The binder covered a broad surface of a bacterial N-acetyltransferase: an exposed strand edge, a hydrophobic groove between that strand and a helix, the neighboring face of the sheet, and a basic patch rich in arginine.

Target sequence: MSELSAALARITGDSGRSSFDPNDVRGSRACFLVARDETGHALGCGALRPLAADIAEVKRMYARPEMRGVGAAILAHLETAAAGYGYQAIRLETRLVNVRAVAFYQRHGYRRIPNYGRYAGRPEAVCFEKRLSRPR

Starting minibinder, 85 residues: MKIEQNPALAKLFFKLDDLYDKIEDQGGNFPDPGKLVEKLYDFAMKYAKDEGVDDDVILILFAVLDAYLDDIKEEIEEEKKKKKK

The two are predicted to dock like this:
């Protein structure tokens, strides 16, 4: 029925709205990437959106753990996009218990920072930052 | 491997991600994991139909929700272990 819809509406304050305008993303300095294999099977995804004027946020970075290189490829594309939009840094959050994700971001030059925004006061979250260009 | 932007799906992705974050902020208590997955699927399909987006939206949404589904699977398995004891 609509039990989930009612719960989601109560959480979001948005009841019954079903339409998104895809143009809301265009020109917003945001993107959504999907990686696929040759058979069309989705291997991973990730999104980039503004957090501040010069800081982008990577959201819901996912790559199948059994596949090598998918996460690195998606992250490289997101970093290239962030640089192309003019951001100076990327921030992201992952779960502290996701030790594979934590090691992955550290290996790719991300440094742990204090939890920001909605993650403040959430001990299960771990936040990272990577600067995209050298200071001028 | 092929990596592409999908602007038409970006807004749906951010909406689902925002809804997931709000549920998580309330402690992540899902009353019935199977029903939750079904309702998220129905929501995504309704959006895709209403917005006329690509037939691939379902595959992409399942890929996006895969980590969420893994969390639900782990909660179900933990409950099964408690009930067997």
């Amino acid at each position: 029925m609509s039990e989930l819809s009612a719960a989601l509406a109560r959480i979001t304050g948005d009841s019954g709205r079903s339409s998104f305008d895809p143009n809301d993303v265009r020109g917003s300095r945001a993107c959504f990437l999907v990686a696929r294999d040759e058979t069309g099977h989705a291997l991973g995804c990730g999104a980039l959106r503004p957090l501040a004027a010069d800081i982008a946020e990577v959201k819901r970075m996912y790559a199948r753990p059994e596949m090598r290189g998918v996460g690195a490829a998606i992250l490289a594309h997101l970093e290239t996009a962030a640089a192309g939009y003019g951001y100076q840094a990327i921030r992201l959050e992952t779960r502290l218990v996701n030790v594979r994700a934590v090691a992955f971001y550290q290996r790719h030059g991300y440094r742990r920072i204090p939890n920001y925004g909605r993650y403040a006061g959430r001990p299960e979250a771990v936040c990272f930052e990577k600067r995209l260009s050298r200071p001028r | 491997m092929k990596i592409e932007q999908n602007p038409a799906l970006a807004k749906l992705f951010f909406k689902l991600d925002d809804l997931y974050d709000k549920i998580e902020d309330q402690g992540g208590n899902f009353p019935d994991p199977g029903k939750l997955v079904e309702k998220l699927y129905d929501f995504a399909m309704k959006y895709a139909k209403d917005e006329g987006v690509d037939d691939d939206v379902i595959l992409i949404l399942f890929a996006v929700l895969d980590a969420y589904l893994d969390d639900i699977k782990e909660e179900i398995e933990e409950e099964k272990k408690k009930k067997k004891k």

At the start, the binder's short strand paired with the target's edge from Phe32 to Arg36. Its first helix set hydrophobic side chains against target Phe32 and acidic ones against the basic patch, while its third helix lay on the sheet. All structures here were modeled, and every binding outcome is a prediction drawn from those models rather than a measurement. Each candidate was built on the best design so far, called the working design.

## Candidate 1: M1A+K39L

Engineered into the working design, M1A+K39L was predicted to preserve binding. Binder Met1 had rested against target Ala35, Leu43 and Val70, whereas alanine only grazed Arg36 and Leu43. Binder position 39 hardly reached the target with either side chain. The terminal methionine's packing therefore seemed dispensable, and neither substitution was kept.

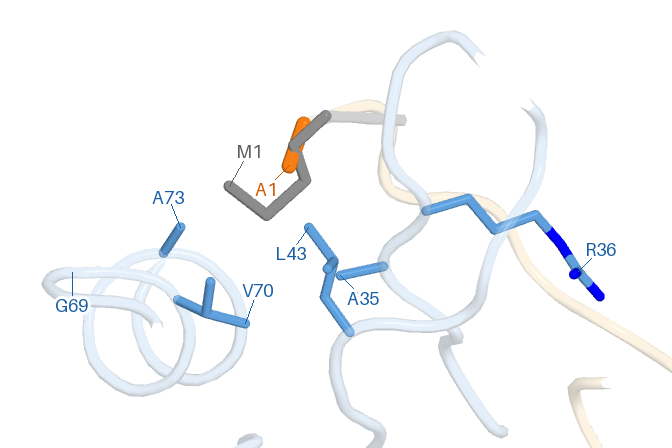
M1A near target Ala35, Leu43 and Val70, with the old side chain in gray, the new one in orange and target residues in blue. Dashes in these pictures mark polar contacts in a single prediction; the text counts only contacts that most of the models share.

## Candidate 2: E4P+K22M

The E4P+K22M variant was expected to bind far less avidly than the working design and was dropped. Binder Glu4 had shared a backbone hydrogen bond with target Val34, and binder Lys22 had touched target Thr12. The variant could not be placed reliably. Proline lacks an amide hydrogen and may have broken the strand pairing, though it was not tested alone.

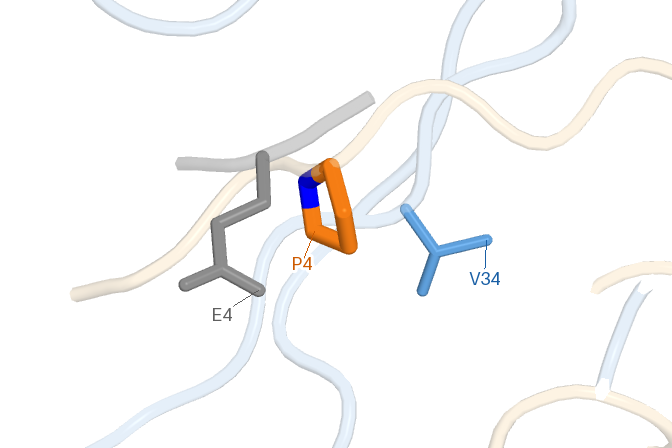
E4P beside target Val34.

## Candidate 3: K11E+L40P

K11E+L40P was computed to be unfavorable for binding and was set aside. No dependable model of the complex emerged, so the cause is uncertain. Binder Lys11 had lain against target Asp21, which could repel a glutamate. Binder Leu40 had no lasting target contact, but proline there may have disrupted the second helix.

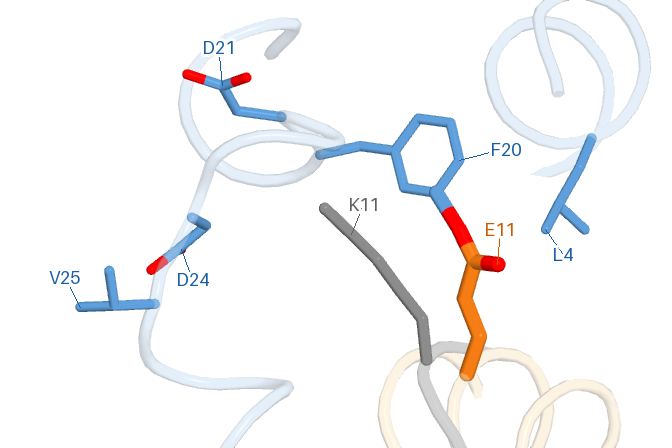
K11E with target Phe20, Asp21 and Asp24.

## Candidate 4: E24L+E51D+D66K

Introduced into the working design, E24L+E51D+D66K produced no net change in predicted binding and was not kept. Leucine gave up binder Glu24's salt bridge to target Arg95 and a hydrogen bond with Arg122, and binder Asp25 lost its bridge to that same Arg122. The other two positions stayed off the interface. This rim of the basic patch appeared tolerant of change.

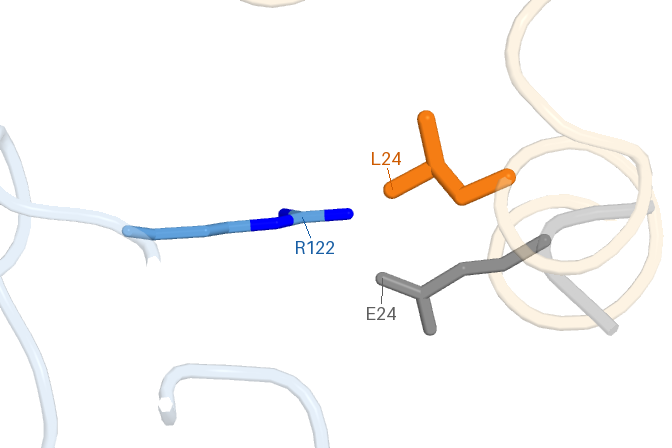
E24L near target Arg122, with the old binder laid onto the new pose.

## Candidate 5: N6Q+D56T

N6Q+D56T left modeled binding about where it was, and the working design stood. Glutamine at binder position 6 retained the backbone hydrogen bond to target Phe32, which needs no particular side chain, and added packing against Val34. Binder position 56 merely traded a glancing contact with target Arg36 for one with Ala42.

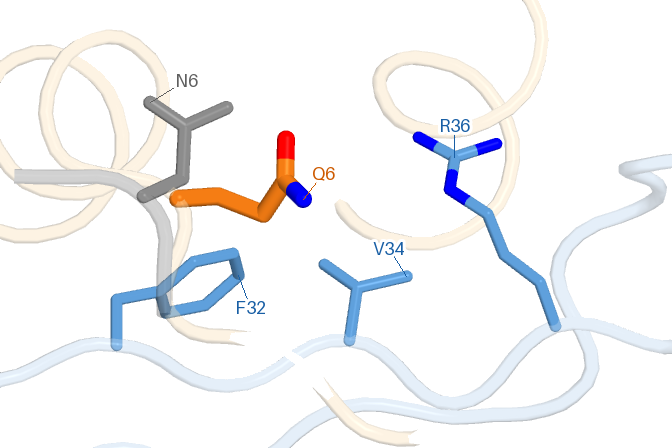
N6Q with target Phe32, Val34 and Arg36.

## Candidate 6: E4K+K35M+L40K

The E4K+K35M+L40K variant was predicted to bind less avidly and was discarded. Its position on the target was uncertain. Of the three original binder residues, only Glu4 had made steady contact, through its backbone to target Val34. Lysine there may have suited the arginine-rich target poorly, or a charge replacing Leu40 may have unsettled the binder's fold.

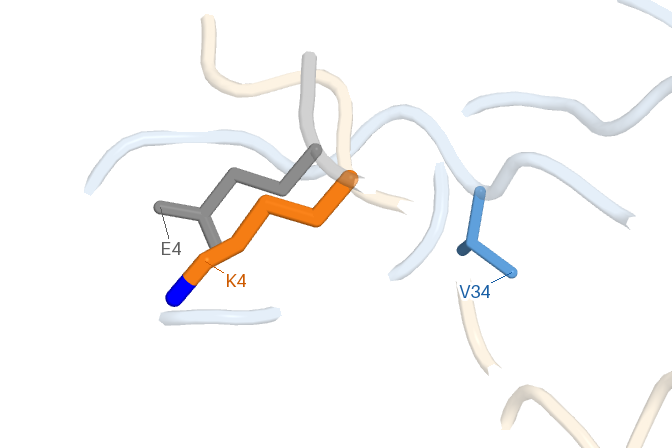
E4K beside target Val34.

## Candidate 7: Q5P+A10L+L59Y+V64A

Q5P+A10L+L59Y+V64A was favorable for predicted binding and became the working design. Where binder Ala10 had met target Val25, the longer leucine reached Ala30, Cys31 and Phe32. Binder Pro5 kept glutamine's contact with target Leu33 but not Cys31, and binder Tyr59 made no steady contact.

Shrinking binder Val64 to alanine moved its contact from target Cys45 to Tyr62. Along the same helix, binder Asp56, Leu61 and Leu65 newly engaged target Ala42, Phe32 and Arg60, respectively. Fuller burial of Phe32 and a better seated third helix are plausible explanations, but no single substitution can be credited.

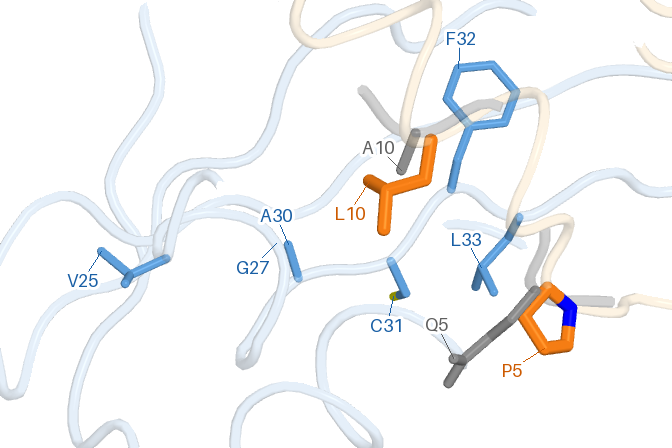
A10L and Q5P with target Val25, Ala30, Cys31, Phe32 and Leu33.

## Candidate 8: I3V+D18N+D25N

Adding I3V+D18N+D25N made no net difference to computed binding, so none was retained. Binder Val3 stayed in the groove but lost target Ile74, and binder position 18 had no steady contact before or after. Neutralizing binder Asp25 removed salt bridges to target Arg118 and Arg122. The binder also shifted, and new packing, such as its Phe14 on target Phe20, may have compensated.

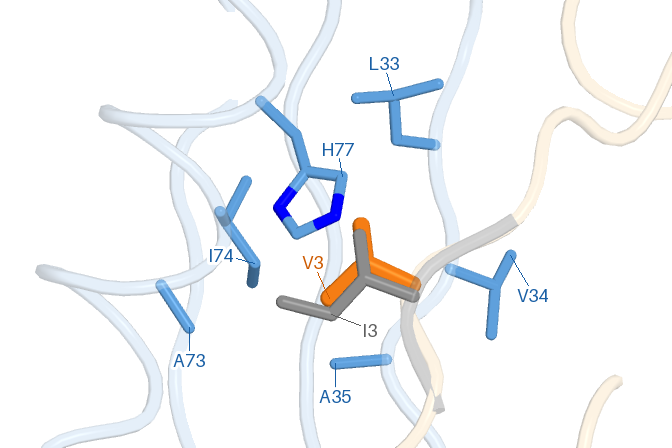
I3V among target Leu33, Ala35, Ala73, Ile74 and His77.

## Candidate 9: P5K+L10A+Q26P+D56F

Built into the working design, P5K+L10A+Q26P+D56F loosened predicted binding and was dropped. Returning binder position 10 to alanine surrendered most of its packing around target Phe32, and Pro26 put a helix breaker in the binder's first helix. The pose moved, and salt bridges to target Lys59 and Arg118 were lost. A hydrogen bond from binder Lys5 to target Tyr85, and binder Phe56 lying against target Ala42 and Arg64, apparently did not make up the difference.

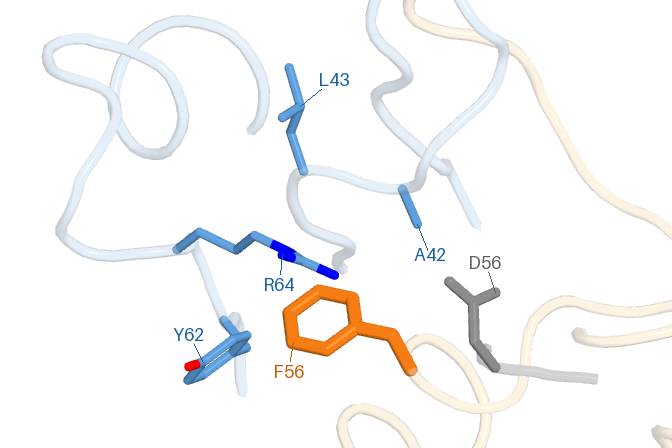
D56F near target Ala42 and Arg64, with the old binder laid onto the new pose.

## Candidate 10: L9F+D71N

The L9F+D71N variant was expected to bind less avidly and was not kept. Binder Phe9 sat on target Phe32 as leucine had, but binder Leu10 lost its hold there, perhaps crowded out by the ring. At binder position 71, aspartate had packed against target Arg95, while the uncharged asparagine only brushed Arg95 and Asn98. Either change could have been responsible.

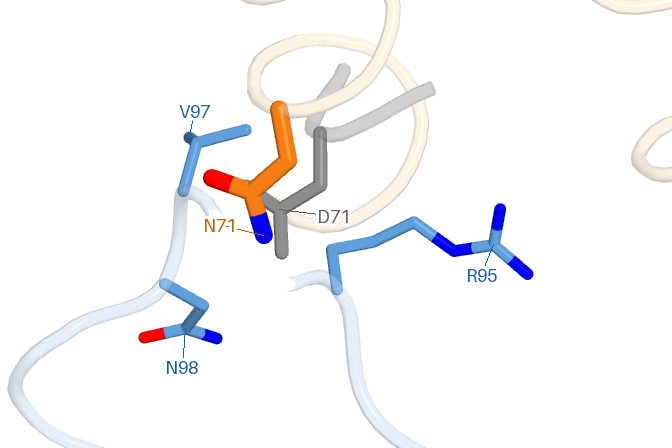
D71N with target Arg95, Val97 and Asn98.

## Candidate 11: D25N+E75D

D25N+E75D was neutral for modeled binding, leaving the working design unchanged. Binder position 25 again lost its bridges to target Arg118 and Arg122. Binder position 75, which had touched target Glu124, now bridged to Arg118, so one acid may have stood in for another.

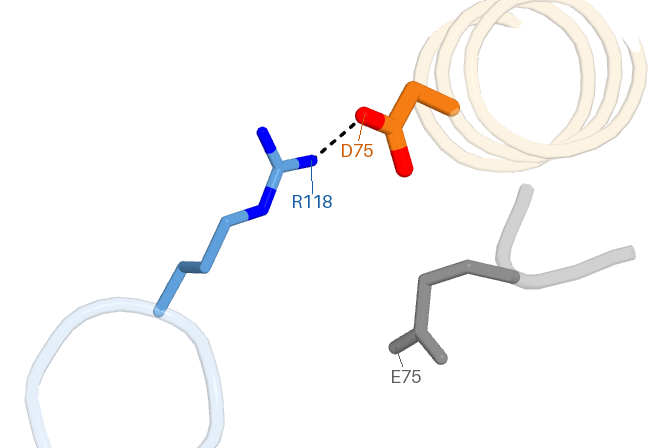
E75D near target Arg118, with the old binder laid onto the new pose.

## Candidate 12: D50K+D56S+D71Y

Introduced together, D50K+D56S+D71Y produced a predicted gain in binding and were carried forward. Binder Ser56 kept aspartate's hydrogen bond to the backbone of target Ala42 and added contact with His41, suggesting that a small polar group fitted this loop. Binder position 71 moved from target Arg95 to Val97, a nonpolar partner suited to a tyrosine ring. Binder Lys50 stayed off the interface. The individual contributions were not separated.

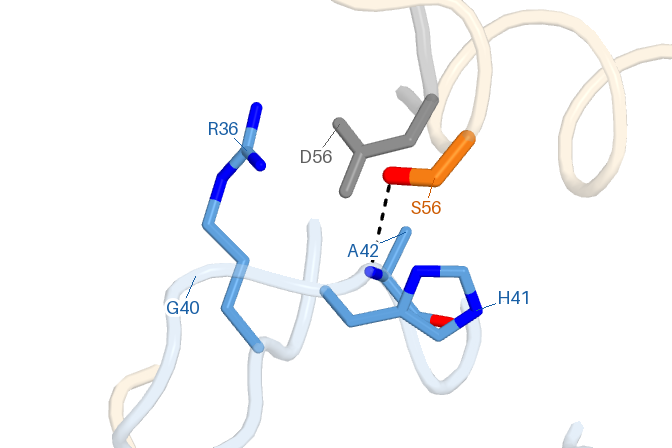
D56S with target Arg36, Gly40, His41 and Ala42.

## Candidate 13: L10K+E24I+D25E+I60D

In the working design, L10K+E24I+D25E+I60D was predicted to loosen binding sharply and was rejected. Binder Ile60 had nestled among target Ala42, Leu43, Gly44, Cys45, Tyr62 and Arg64. Aspartate retained only Ala42, probably because a charge is costly to bury there. The binder shifted, and its positions 21, 24 and 25 all lost salt bridges. Binder Lys10 kept leucine's contacts and added hydrogen bonds to the target backbone, making it a less obvious cause.

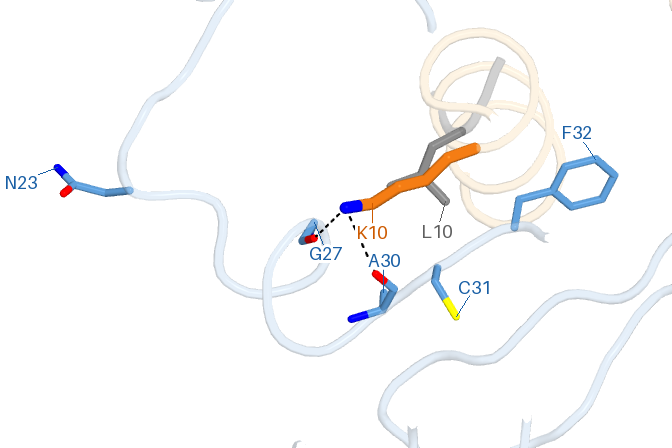
L10K with target Gly27, Ala30, Cys31 and Phe32.

## Candidate 14: F13M+D17V+I60M

The F13M+D17V+I60M variant was computed to bind far less avidly and was discarded. Valine removed binder Asp17's salt bridges to target Arg49, Lys59 and Arg60. Binder Met13 lost the phenylalanine's contacts with target Ala47 and Lys59, and binder Met60 lost target Leu43, Cys45 and Arg64. Charge pairing and packing suffered together, which may explain the size of the drop.

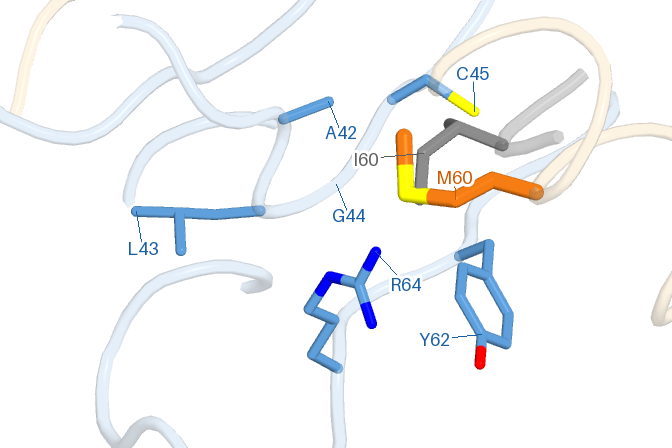
I60M with target Ala42 through Cys45, Tyr62 and Arg64.

## Candidate 15: E4V

E4V was favorable for predicted binding and joined the working design. The backbone hydrogen bond to target Val34 was unchanged, so local contacts did not explain the gain. Valine's preference for strand geometry may have steadied the pairing. Farther away, binder Val57 and Ala67 gained packing on target Phe32 and Tyr62, and binder Tyr68 formed a hydrogen bond with target Glu93.

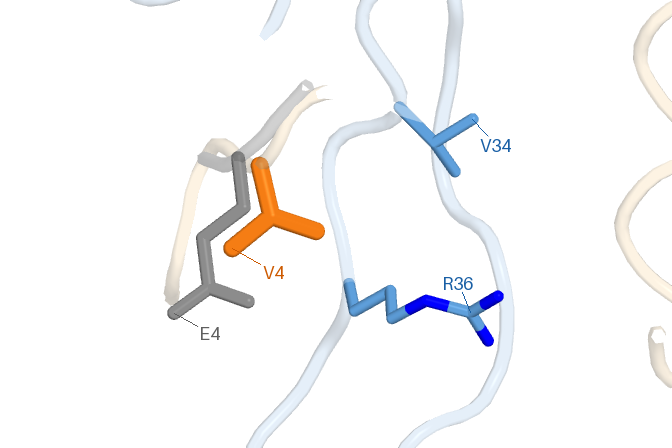
E4V beside target Val34 and Arg36.

## Candidate 16: D17S+D18E+I60M

Introducing D17S+D18E+I60M produced a large loss in modeled binding, and the candidate was dropped. With no trustworthy pose, only the former contacts offer clues. Binder Asp17 had bridged target Arg49, Lys59 and Arg60, and binder Asp18 had also bridged Arg49. Serine could not supply the first of those charges, and methionine may have fitted poorly beside target Tyr62. As in candidate 14, positions 17 and 60 changed together, so their effects could not be separated.

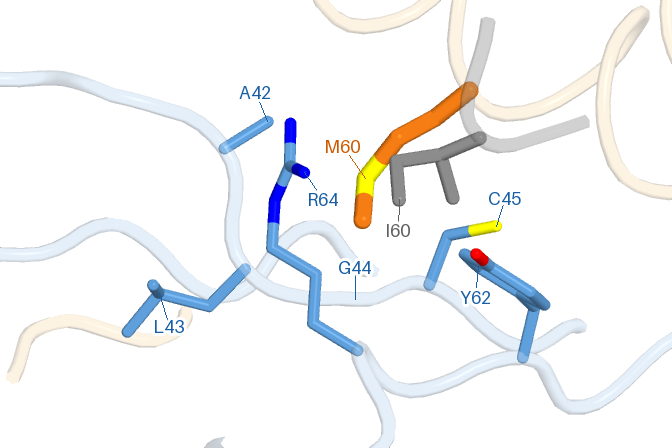
I60M near target Leu43, Cys45, Tyr62 and Arg64.

## Candidate 17: K35P+S56H

Engineered into the working design, K35P+S56H was expected to weaken binding greatly and was not kept. Binder His56 still touched target His41 but lacked serine's hydrogen bond to Ala42, and binder Asn6 and Val57 lost their packing on target Phe32. Histidine may have been too bulky for the loop. Binder Pro35 made no lasting target contact but could have distorted the second helix.

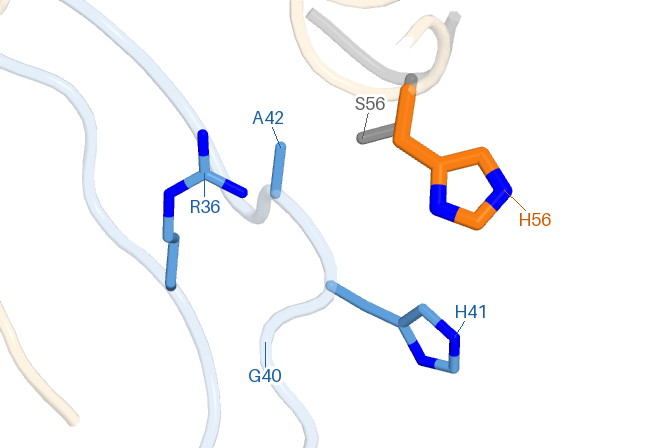
S56H with target Arg36, Gly40, His41 and Ala42.

## Candidate 18: I3V+Y59D

The I3V+Y59D variant was predicted to bind more avidly and was adopted. Binder Val3 kept isoleucine's contacts with target Leu33, Ala35, Ala73 and His77 and added Ile74. Binder Tyr59 had made no steady contact, whereas aspartate just reached target Arg64, possibly adding charge attraction. I3V had also appeared in the neutral candidate 8, where it lost Ile74, so the gain cannot be assigned to valine alone.

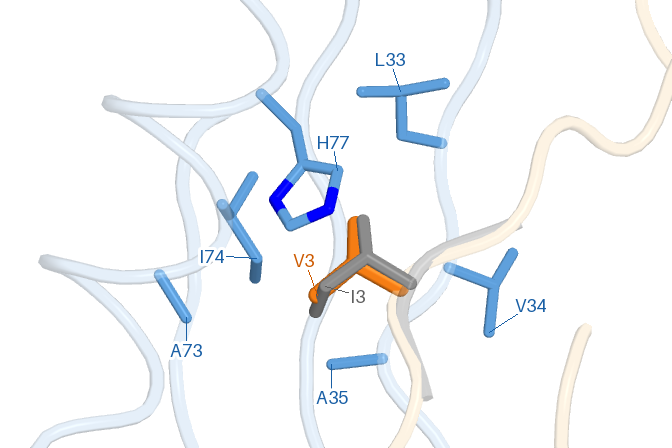
I3V with target Leu33, Ala35, Ala73, Ile74 and His77.

## The resulting design

Candidate 18 was the best overall, with predicted binding far better than the start and a confidently modeled interface. Relative to the start, it carried I3V+E4V+Q5P+A10L+D50K+D56S+L59D+V64A+D71Y.

Final sequence: MKVVPNPALLKLFFKLDDLYDKIEDQGGNFPDPGKLVEKLYDFAMKYAKKEGVDDSVIDILFAALDAYLDYIKEEIEEEKKKKKK

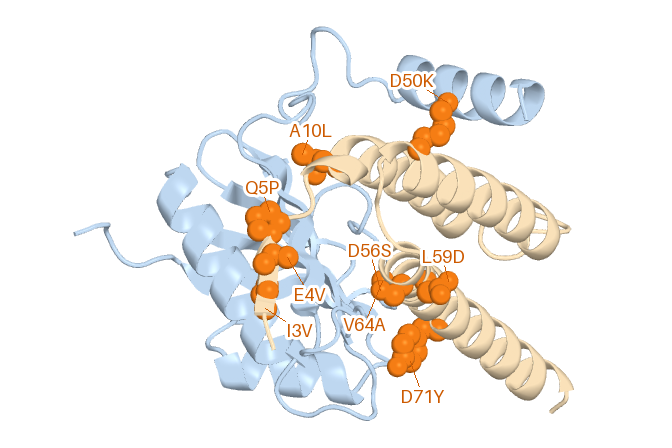
The whole final complex, with the target in pale blue, the binder in pale orange and side chains that differ from the start as orange spheres.

## What the target wants from a binder

The predictions favored a binder strand paired through positions 2, 4 and 6 with target Arg36, Val34 and Phe32. Binder position 3 filled the groove with a branched hydrophobic side chain, and valine at 4 was the only substitution shown to help on its own. Target Phe32 was covered by binder Leu9, Leu10, Phe13, Val57 and Leu61. On the binder's third helix, the favored combination was a small hydrogen-bonding residue at 56, isoleucine at 60, alanine at 64 against target Tyr62, and tyrosines at 68 and 71 around target Arg95.

The basic patch was best met by acids at binder positions 17 and 21, which between them paired with target Arg49, Lys59, Arg60 and Arg118. The outer acids at 24 and 25 could each be lost in candidates with little predicted change.

The predictions argued against removing the charge at binder position 17, replacing Ile60 with aspartate or methionine, placing bulky rings at 9 or 56, and putting proline at 4 or in a helix, although proline was accepted at 5. Each of these cautions is an inference from candidates that carried several substitutions.